A binder for this helix-turn-helix domain-containing protein must cover a chemically mixed site, where short helices and their connecting loops set nonpolar side chains among charged and hydrogen-bonding groups. The problem is to bury the former without leaving the latter short of partners. All structures and binding outcomes here are computed rather than measured.

Target sequence: MSAVTPREREIIGWMAAGKTAAEIGAILAISPITVTTHIANAKAKLGVFKETALVAEALRNGIIR

Starting antibody Fv: VH: QVQLVQSGAEVKKPGSSVKVSCKASGGSISDISISWVRQAPGQGLEWMGWISAGGVKKNYAQKFQGRVIITADESSNTAYMELNSLKSEDTAVYYCAKIDYVPNDPSGSSITMFMGIWGQGTMVTVSS VL: DIVLTQTPLSLPVSLGDQASISCRSSQSLLDDDDSTQLHWYLQKPGQSPKLLIYKVSDRASGVPDRFSGSGSGTDFTLKISRVEAEDLGVYFCSQITEILRTTFGAGTKLELK

Predicted complex (target, then binder):
Amino acid sequence: MSAVTPREREIIGWMAAGKTAAEIGAILAISPITVTTHIANAKAKLGVFKETALVAEALRNGIIR
Amino acid sequence: QVQLVQSGAEVKKPGSSVKVSCKASGGSISDISISWVRQAPGQGLEWMGWISAGGVKKNYAQKFQGRVIITADESSNTAYMELNSLKSEDTAVYYCAKIDYVPNDPSGSSITMFMGIWGQGTMVTVSS
Amino acid sequence: DIVLTQTPLSLPVSLGDQASISCRSSQSLLDDDDSTQLHWYLQKPGQSPKLLIYKVSDRASGVPDRFSGSGSGTDFTLKISRVEAEDLGVYFCSQITEILRTTFGAGTKLELK
């Protein structure tokens, strides 16, 4: 059971690799708006407001490597 | 639309424990974050703690650290708050609330979070 | 922890009055992205709290425009331009930080004179 969806985890992983929403959208063949929506959902699920906090929290909780 | 329905009123003796349930409908408990807030009679609101979607992360108010346990059970679609070593000052209505969010700007670079959907409350009375 | 101080604690009004409620924070709530996680909830008699205003000044869905929020940094105000009977109850300001640590003001009871 994971706090985030598989897609959300995948997107957080690319964020940790330094990719922008536009770059992630290109990688995953989805729109940047869709990427941003997934990021917002993940932030809310992990109780963080910002992208850097999202990545840090995901690392702390073992959601990403 | 998610709804939260809490368990019924309880009367407890000092030193015992209470476990209040918060059942979600219209959505999965594993997809939502739940906050717990209490209100003593005639008093204000007091945040107790929070459990993240999927139950991976929890954070408790310092006042309740060591006495409160917040959990969620996906199979019953229910969150729980257990308060141990009850005292008379723990007499209160206990609420669960779903965390909702909105983007701060159109780009979505940050979000604002708040307690958007509240359960109906559970009265817990602690008396000898 | 951040302390929110509301004044007044009790606000007697007549229907049709303007009402003003203050919330002061022990430290600035301005985030480095210029956002502020300061919210107002209304608890009507016998009910659960309900979100009224979020992010200082944004009205929640269904909240009439006679409610307005303002402020920045440490000083915040909720105003009701013309009090109606359904506005009676207890108003709480609230702040939330990362990892959802939340505090509430002590509440302001809006009641009839």

Numbering runs sequentially along each chain, not by an antibody scheme. Binder residues carry VH or VL; unprefixed residues belong to the target.

## Round 1: VH G54L/VL D32W

VH G54 grazes the target's M1, S2 and A3, while VL D32 forms a salt bridge with K50. The double variant is predicted to bind worse than the starting design, which remains the current lead. No reliable pose emerges. Tryptophan cannot keep the salt bridge, but either swap could be responsible.

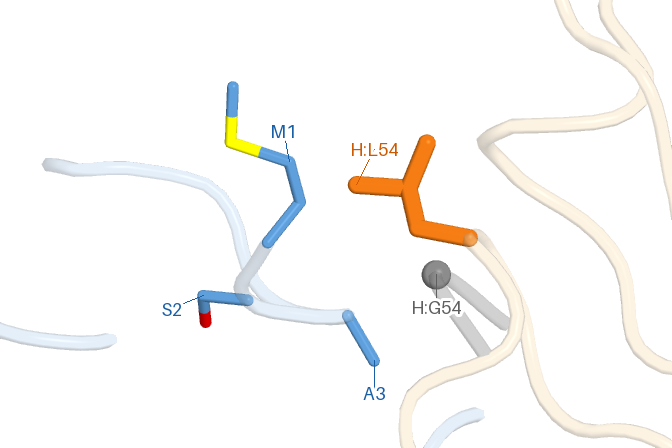
VH G54L beside M1, S2 and A3, with the old side chain gray, the new one orange and target residues blue. Here and below, any dashes link polar atoms that lie close in one sampled model; some don't hold up in repeat predictions, and the text doesn't count them.

## Round 2: VL T97S

VL T97, in CDR-L3, only brushes F49. Predicted affinity is essentially unchanged by the swap, and the lead stands. The pose is too uncertain to show what removing the methyl group does.

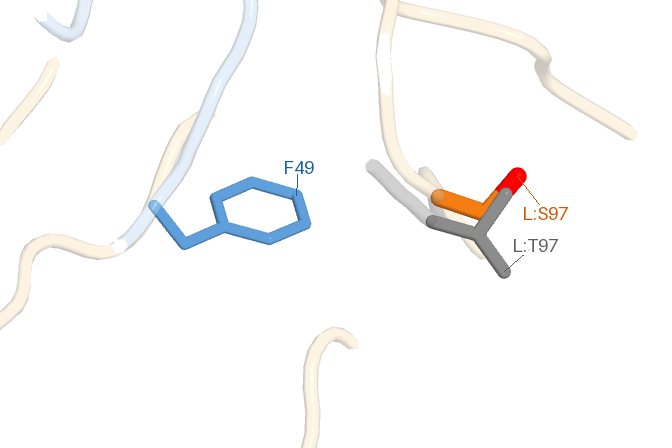
VL T97S near target F49.

## Round 3: VL I99Y

VL I99 makes a backbone-to-backbone hydrogen bond with G47 and rests against E57. With tyrosine in place, modelled binding is far stronger, and this becomes the current lead.

Tyrosine keeps both contacts, packs against V48 and hydrogen-bonds to E57. Elsewhere, VH A53 gains a backbone bond with K45. A ring tipped with a hydroxyl probably suits a spot where a nonpolar side chain adjoins a carboxylate.

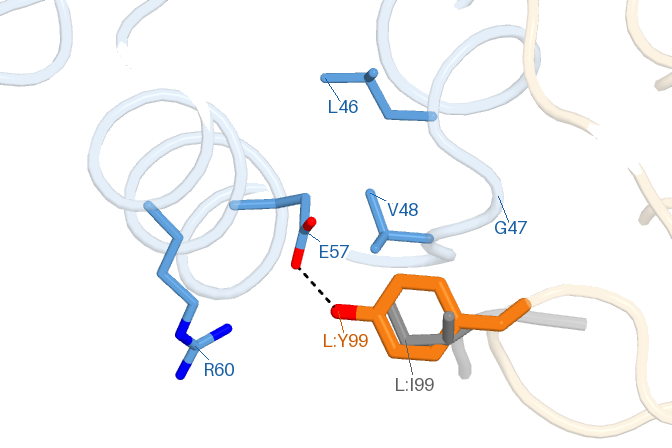
VL I99Y with target G47, V48 and E57.

## Round 4: VH S52D

VH S52, in CDR-H2, lightly touches K45. The swap is worth a look because it adds negative charge near a lysine without moving predicted binding appreciably. The lead is unchanged. Aspartate skims A3, K45 and L46 but forms no salt bridge, which may be why the charge earns nothing.

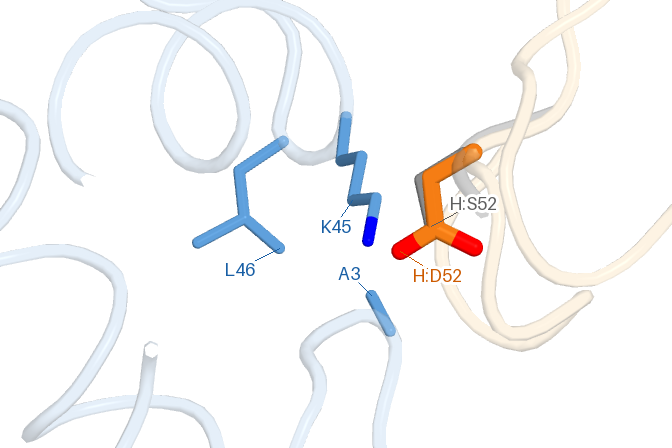
VH S52D near target A3, K45 and L46.

## Round 5: VH S52I

The same serine, with its faint K45 contact, becomes isoleucine. Set against the current lead, this variant is a weaker predicted binder and is dropped.

Isoleucine packs against K45 and L46, and VL I96 reaches F49. However, VH W50 loses L46 and G47, and VH A53 loses its backbone bond with K45. The branched side chain seems to displace its neighbours.

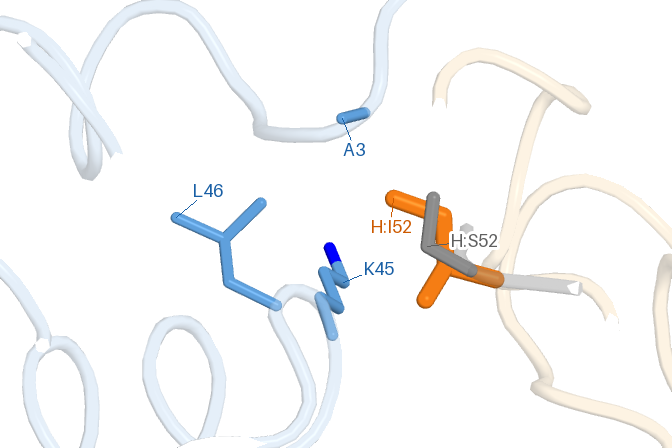
VH S52I beside target K45 and L46.

## Round 6: VH G54F/S110P

VH G54 skirts the target's first three residues, and VH S110 grazes K43, F49 and K50. The variant is expected to bind far worse and is set aside.

Phenylalanine packs on M1, S2 and A3, and proline on F49 and K50. Yet VH G108 loses its backbone hydrogen bond to K43, and VH M113 leaves A44. Proline may distort CDR-H3, or the ring may shift the binder; the pair cannot separate these possibilities.

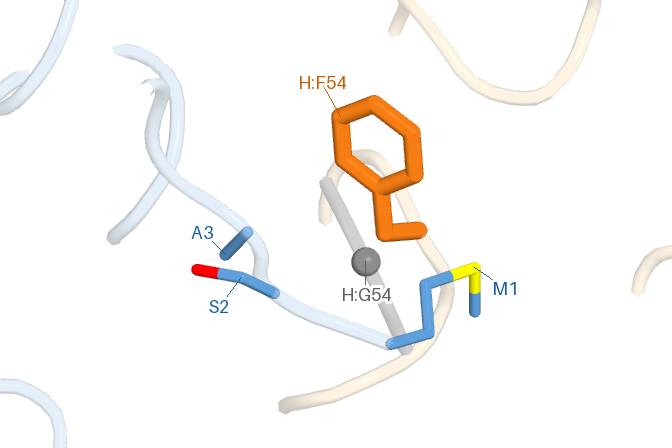
VH G54F with target M1, S2 and A3.

## Round 7: VH V56N

VH V56 lies against A3 and N61. In the model, the swap is affinity-neutral, so the lead stays. Asparagine gives up both contacts and just brushes M1, suggesting that this packing contributes little.

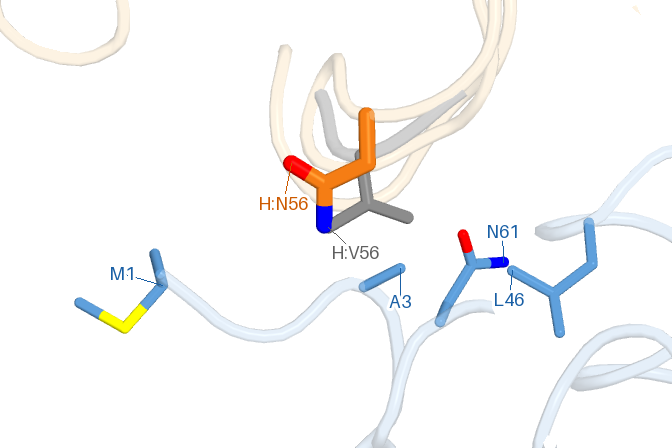
VH V56N near target M1, A3 and N61.

## Round 8: VL E98W

VL E98 packs against V48 and F49 and hydrogen-bonds to the F49 backbone. With tryptophan there, computed binding is weaker than for the current lead, and glutamate stays. Only the F49 packing survives. An indole apparently cannot make up for a carboxylate placed to accept a backbone hydrogen bond.

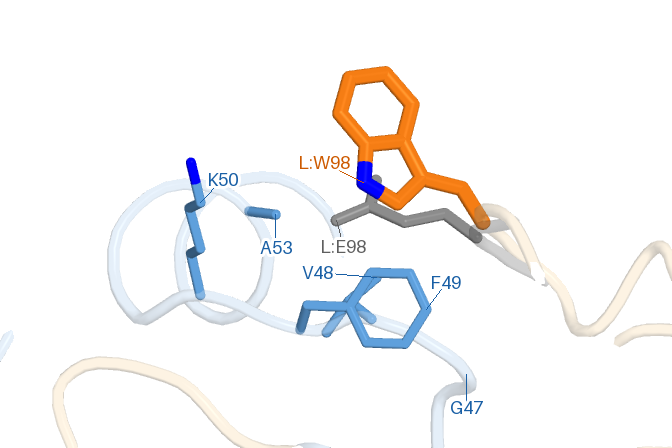
VL E98W beside target V48 and F49.

## Round 9: VH Y101H/P106D

VH Y101 packs on A40, N41 and A44 and hydrogen-bonds to N41; VH P106 scarcely meets T36. The pair improves predicted binding, and both swaps are carried forward. Histidine reproduces the tyrosine's contacts, while aspartate makes no persistent one. The contacts therefore do not explain the gain, and neither swap can claim it alone.

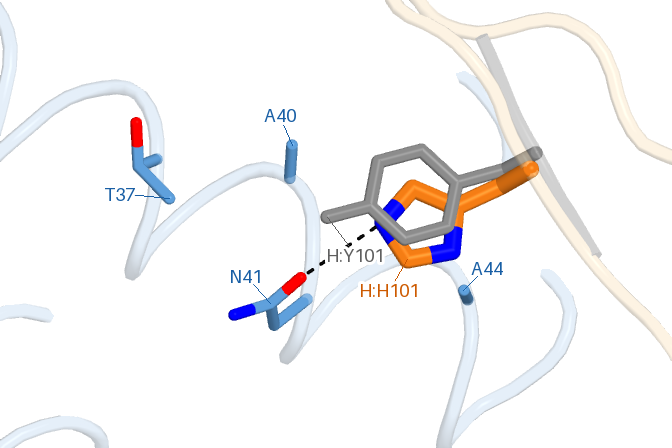
VH Y101H with target A40, N41 and A44.

## Round 10: VH I111Y/VL E98Y

VH I111 nestles against A40, K43, A44 and F49, sharing a backbone hydrogen bond with F49. VL E98 holds V48 and F49. Against the current lead, the variant is a far weaker predicted binder and is discarded.

No dependable pose results. Two rings may crowd F49, and the glutamate's hydrogen bond is probably forfeited, but the blame cannot be divided.

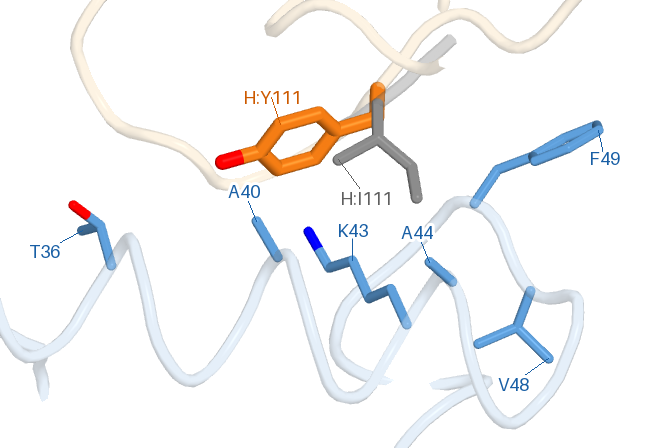
VH I111Y among target A40, K43, A44 and F49.

## Round 11: VL Y99R

VL Y99 bonds to the G47 backbone, packs on V48 and E57, and hydrogen-bonds to E57. The arginine variant is predicted to bind far worse, so tyrosine is retained.

Arginine keeps the backbone bond and forms a salt bridge with E57, but loses V48 and brings positive charge close to R60. VH S30 and VH E74 also lose M1. Repulsion and lost packing probably outweigh the new ion pair.

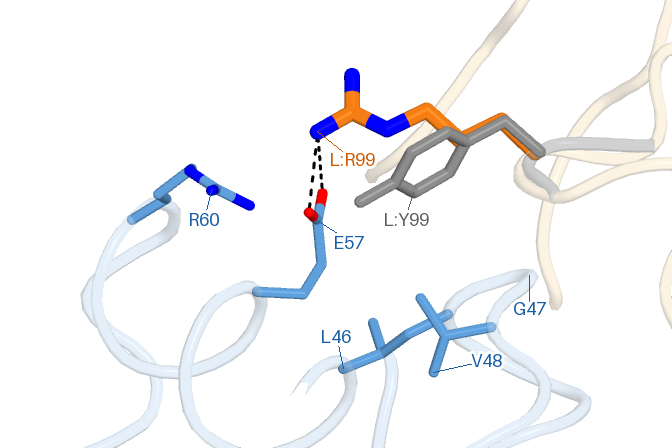
VL Y99R with target V48, E57 and R60.

## Round 12: VH S52A

VH S52 still makes only glancing contact with K45. Alanine is an affinity-enhancing swap in the model and joins the current lead.

It barely reaches K45 and L46, but VH S109 gains a hydrogen bond to K43 and VL I96 packs against F49. The benefit looks indirect. With aspartate neutral and isoleucine unfavorable, a small nonpolar side chain may best let the surrounding loops settle.

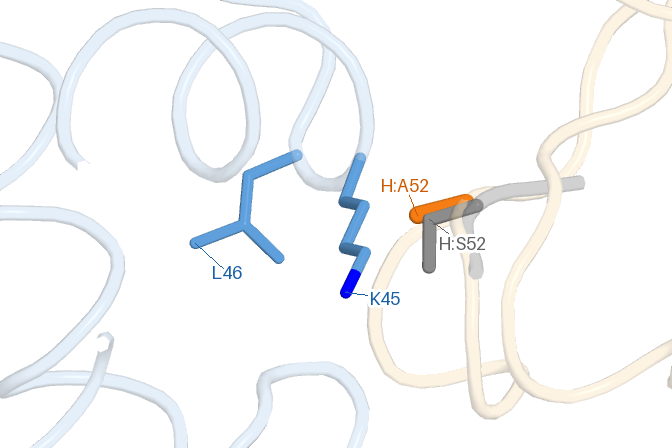
VH S52A near target K45 and L46.

## Round 13: VH G54S/P103R

VH G54 grazes A3, and VH P103 has no lasting target contact. With both swaps in place, predicted binding is stronger, giving a new lead.

Serine just brushes S2 and A3, whereas arginine hydrogen-bonds to T36 and T37 and packs on T37 and A40. VH A53 loses its backbone bond with K45. Arginine's reach and hydrogen-bond donors plausibly suit the threonines, though its contribution is not isolated.

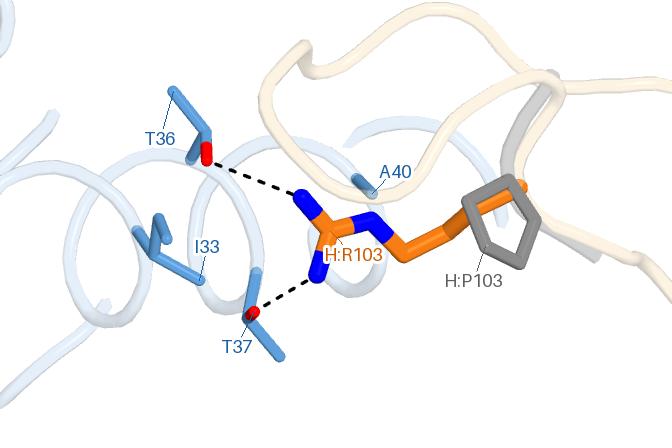
VH P103R with target T36, T37 and A40.

## Round 14: VH A53G/S109K

VH A53 rests on K45. VH S109 packs against T36 and I39 and hydrogen-bonds to E51 and K43, reaching the latter through its backbone as well. The pair greatly impairs modelled binding and is not kept.

Glycine lets go of K45, and lysine retains only the backbone bond to K43. VH G108 gains a backbone bond to K43, but VH S107 loses one to T36. Dismantling the serine's polar network is a plausible cost, as is the missing methyl group.

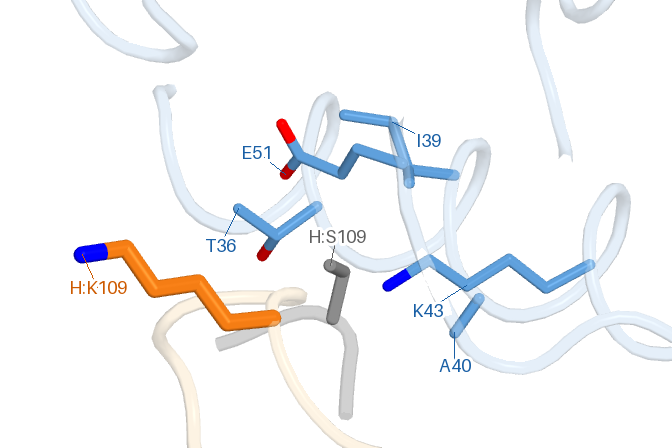
VH S109K with target T36, I39, K43 and E51.

## Round 15: VH H101Q/S109K

VH H101 hydrogen-bonds to N41 and packs on A44, while VH S109 links T36, I39, K43 and E51. This variant is a far weaker predicted binder than the current lead, which stands.

Glutamine preserves the histidine's contacts, but lysine again keeps only its backbone bond. Suspicion falls on VH S109K, a long cation replacing a compact hydroxyl beside K43, although it is never tested alone.

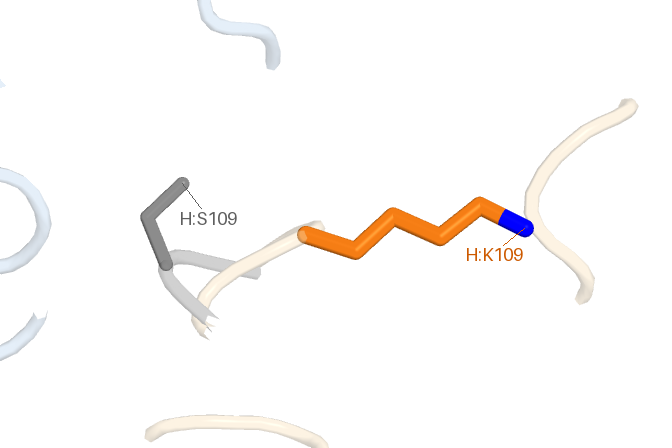
VH S109K, with the old binder laid onto the new pose and no target residue close enough to draw.

## Round 16: VL L100Y

VL L100 packs against G47. The tyrosine variant is predicted to bind worse, and leucine stays. Tyrosine keeps G47 and adds a hydrogen bond to the A44 backbone, but VH W50 loses L46 and G47, and VH A53 loses K45. The larger ring seems to push CDR-H2 away.

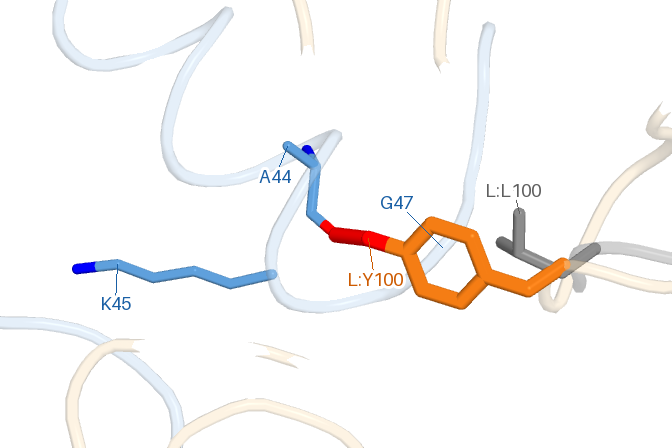
VL L100Y with target A44, K45 and G47.

## What the target asks for

The best design is the round 13 lead, carrying VH S52A/G54S/Y101H/P103R/P106D and VL I99Y. It is predicted to bind far better than the start, with a confidently modelled interface.

Final sequence: VH: QVQLVQSGAEVKKPGSSVKVSCKASGGSISDISISWVRQAPGQGLEWMGWIAASGVKKNYAQKFQGRVIITADESSNTAYMELNSLKSEDTAVYYCAKIDHVRNDDSGSSITMFMGIWGQGTMVTVSS VL: DIVLTQTPLSLPVSLGDQASISCRSSQSLLDDDDSTQLHWYLQKPGQSPKLLIYKVSDRASGVPDRFSGSGSGTDFTLKISRVEAEDLGVYFCSQITEYLRTTFGAGTKLELK

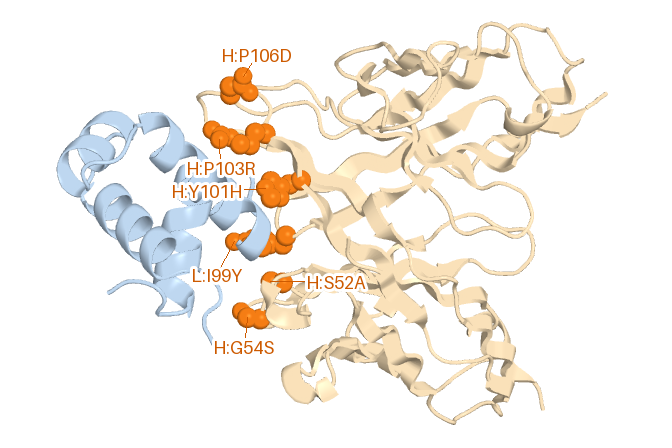
The final complex, with the target pale blue, the binder pale orange and side chains that differ from the start as orange spheres.

The predictions favor close coverage of the target's G47–F49 loop. VL 99 does best with a hydroxyl-bearing ring spanning V48 and E57, and VL 98 with a carboxylate that meets the F49 backbone. VL L100 and VH W50 cover G47, while VH I111 and VH M113 supply nonpolar packing around A44.

Along the adjoining helix, the favored designs offer a hydrogen-bonding ring at VH 101 for N41, arginine at VH 103 for T36 and T37, and serine at VH 109 for K43 and E51. VH 52 prefers alanine, while VH 56 tolerates a polar replacement.

The predictions discourage positive charge near R60 and added bulk at VH 52, VL 98 or VL 100. Less certainly, since they appear only in pairs, they disfavor lysine at VH 109 and large side chains at VH 54 or VH 111. A new contact is of little value here when it displaces those around it.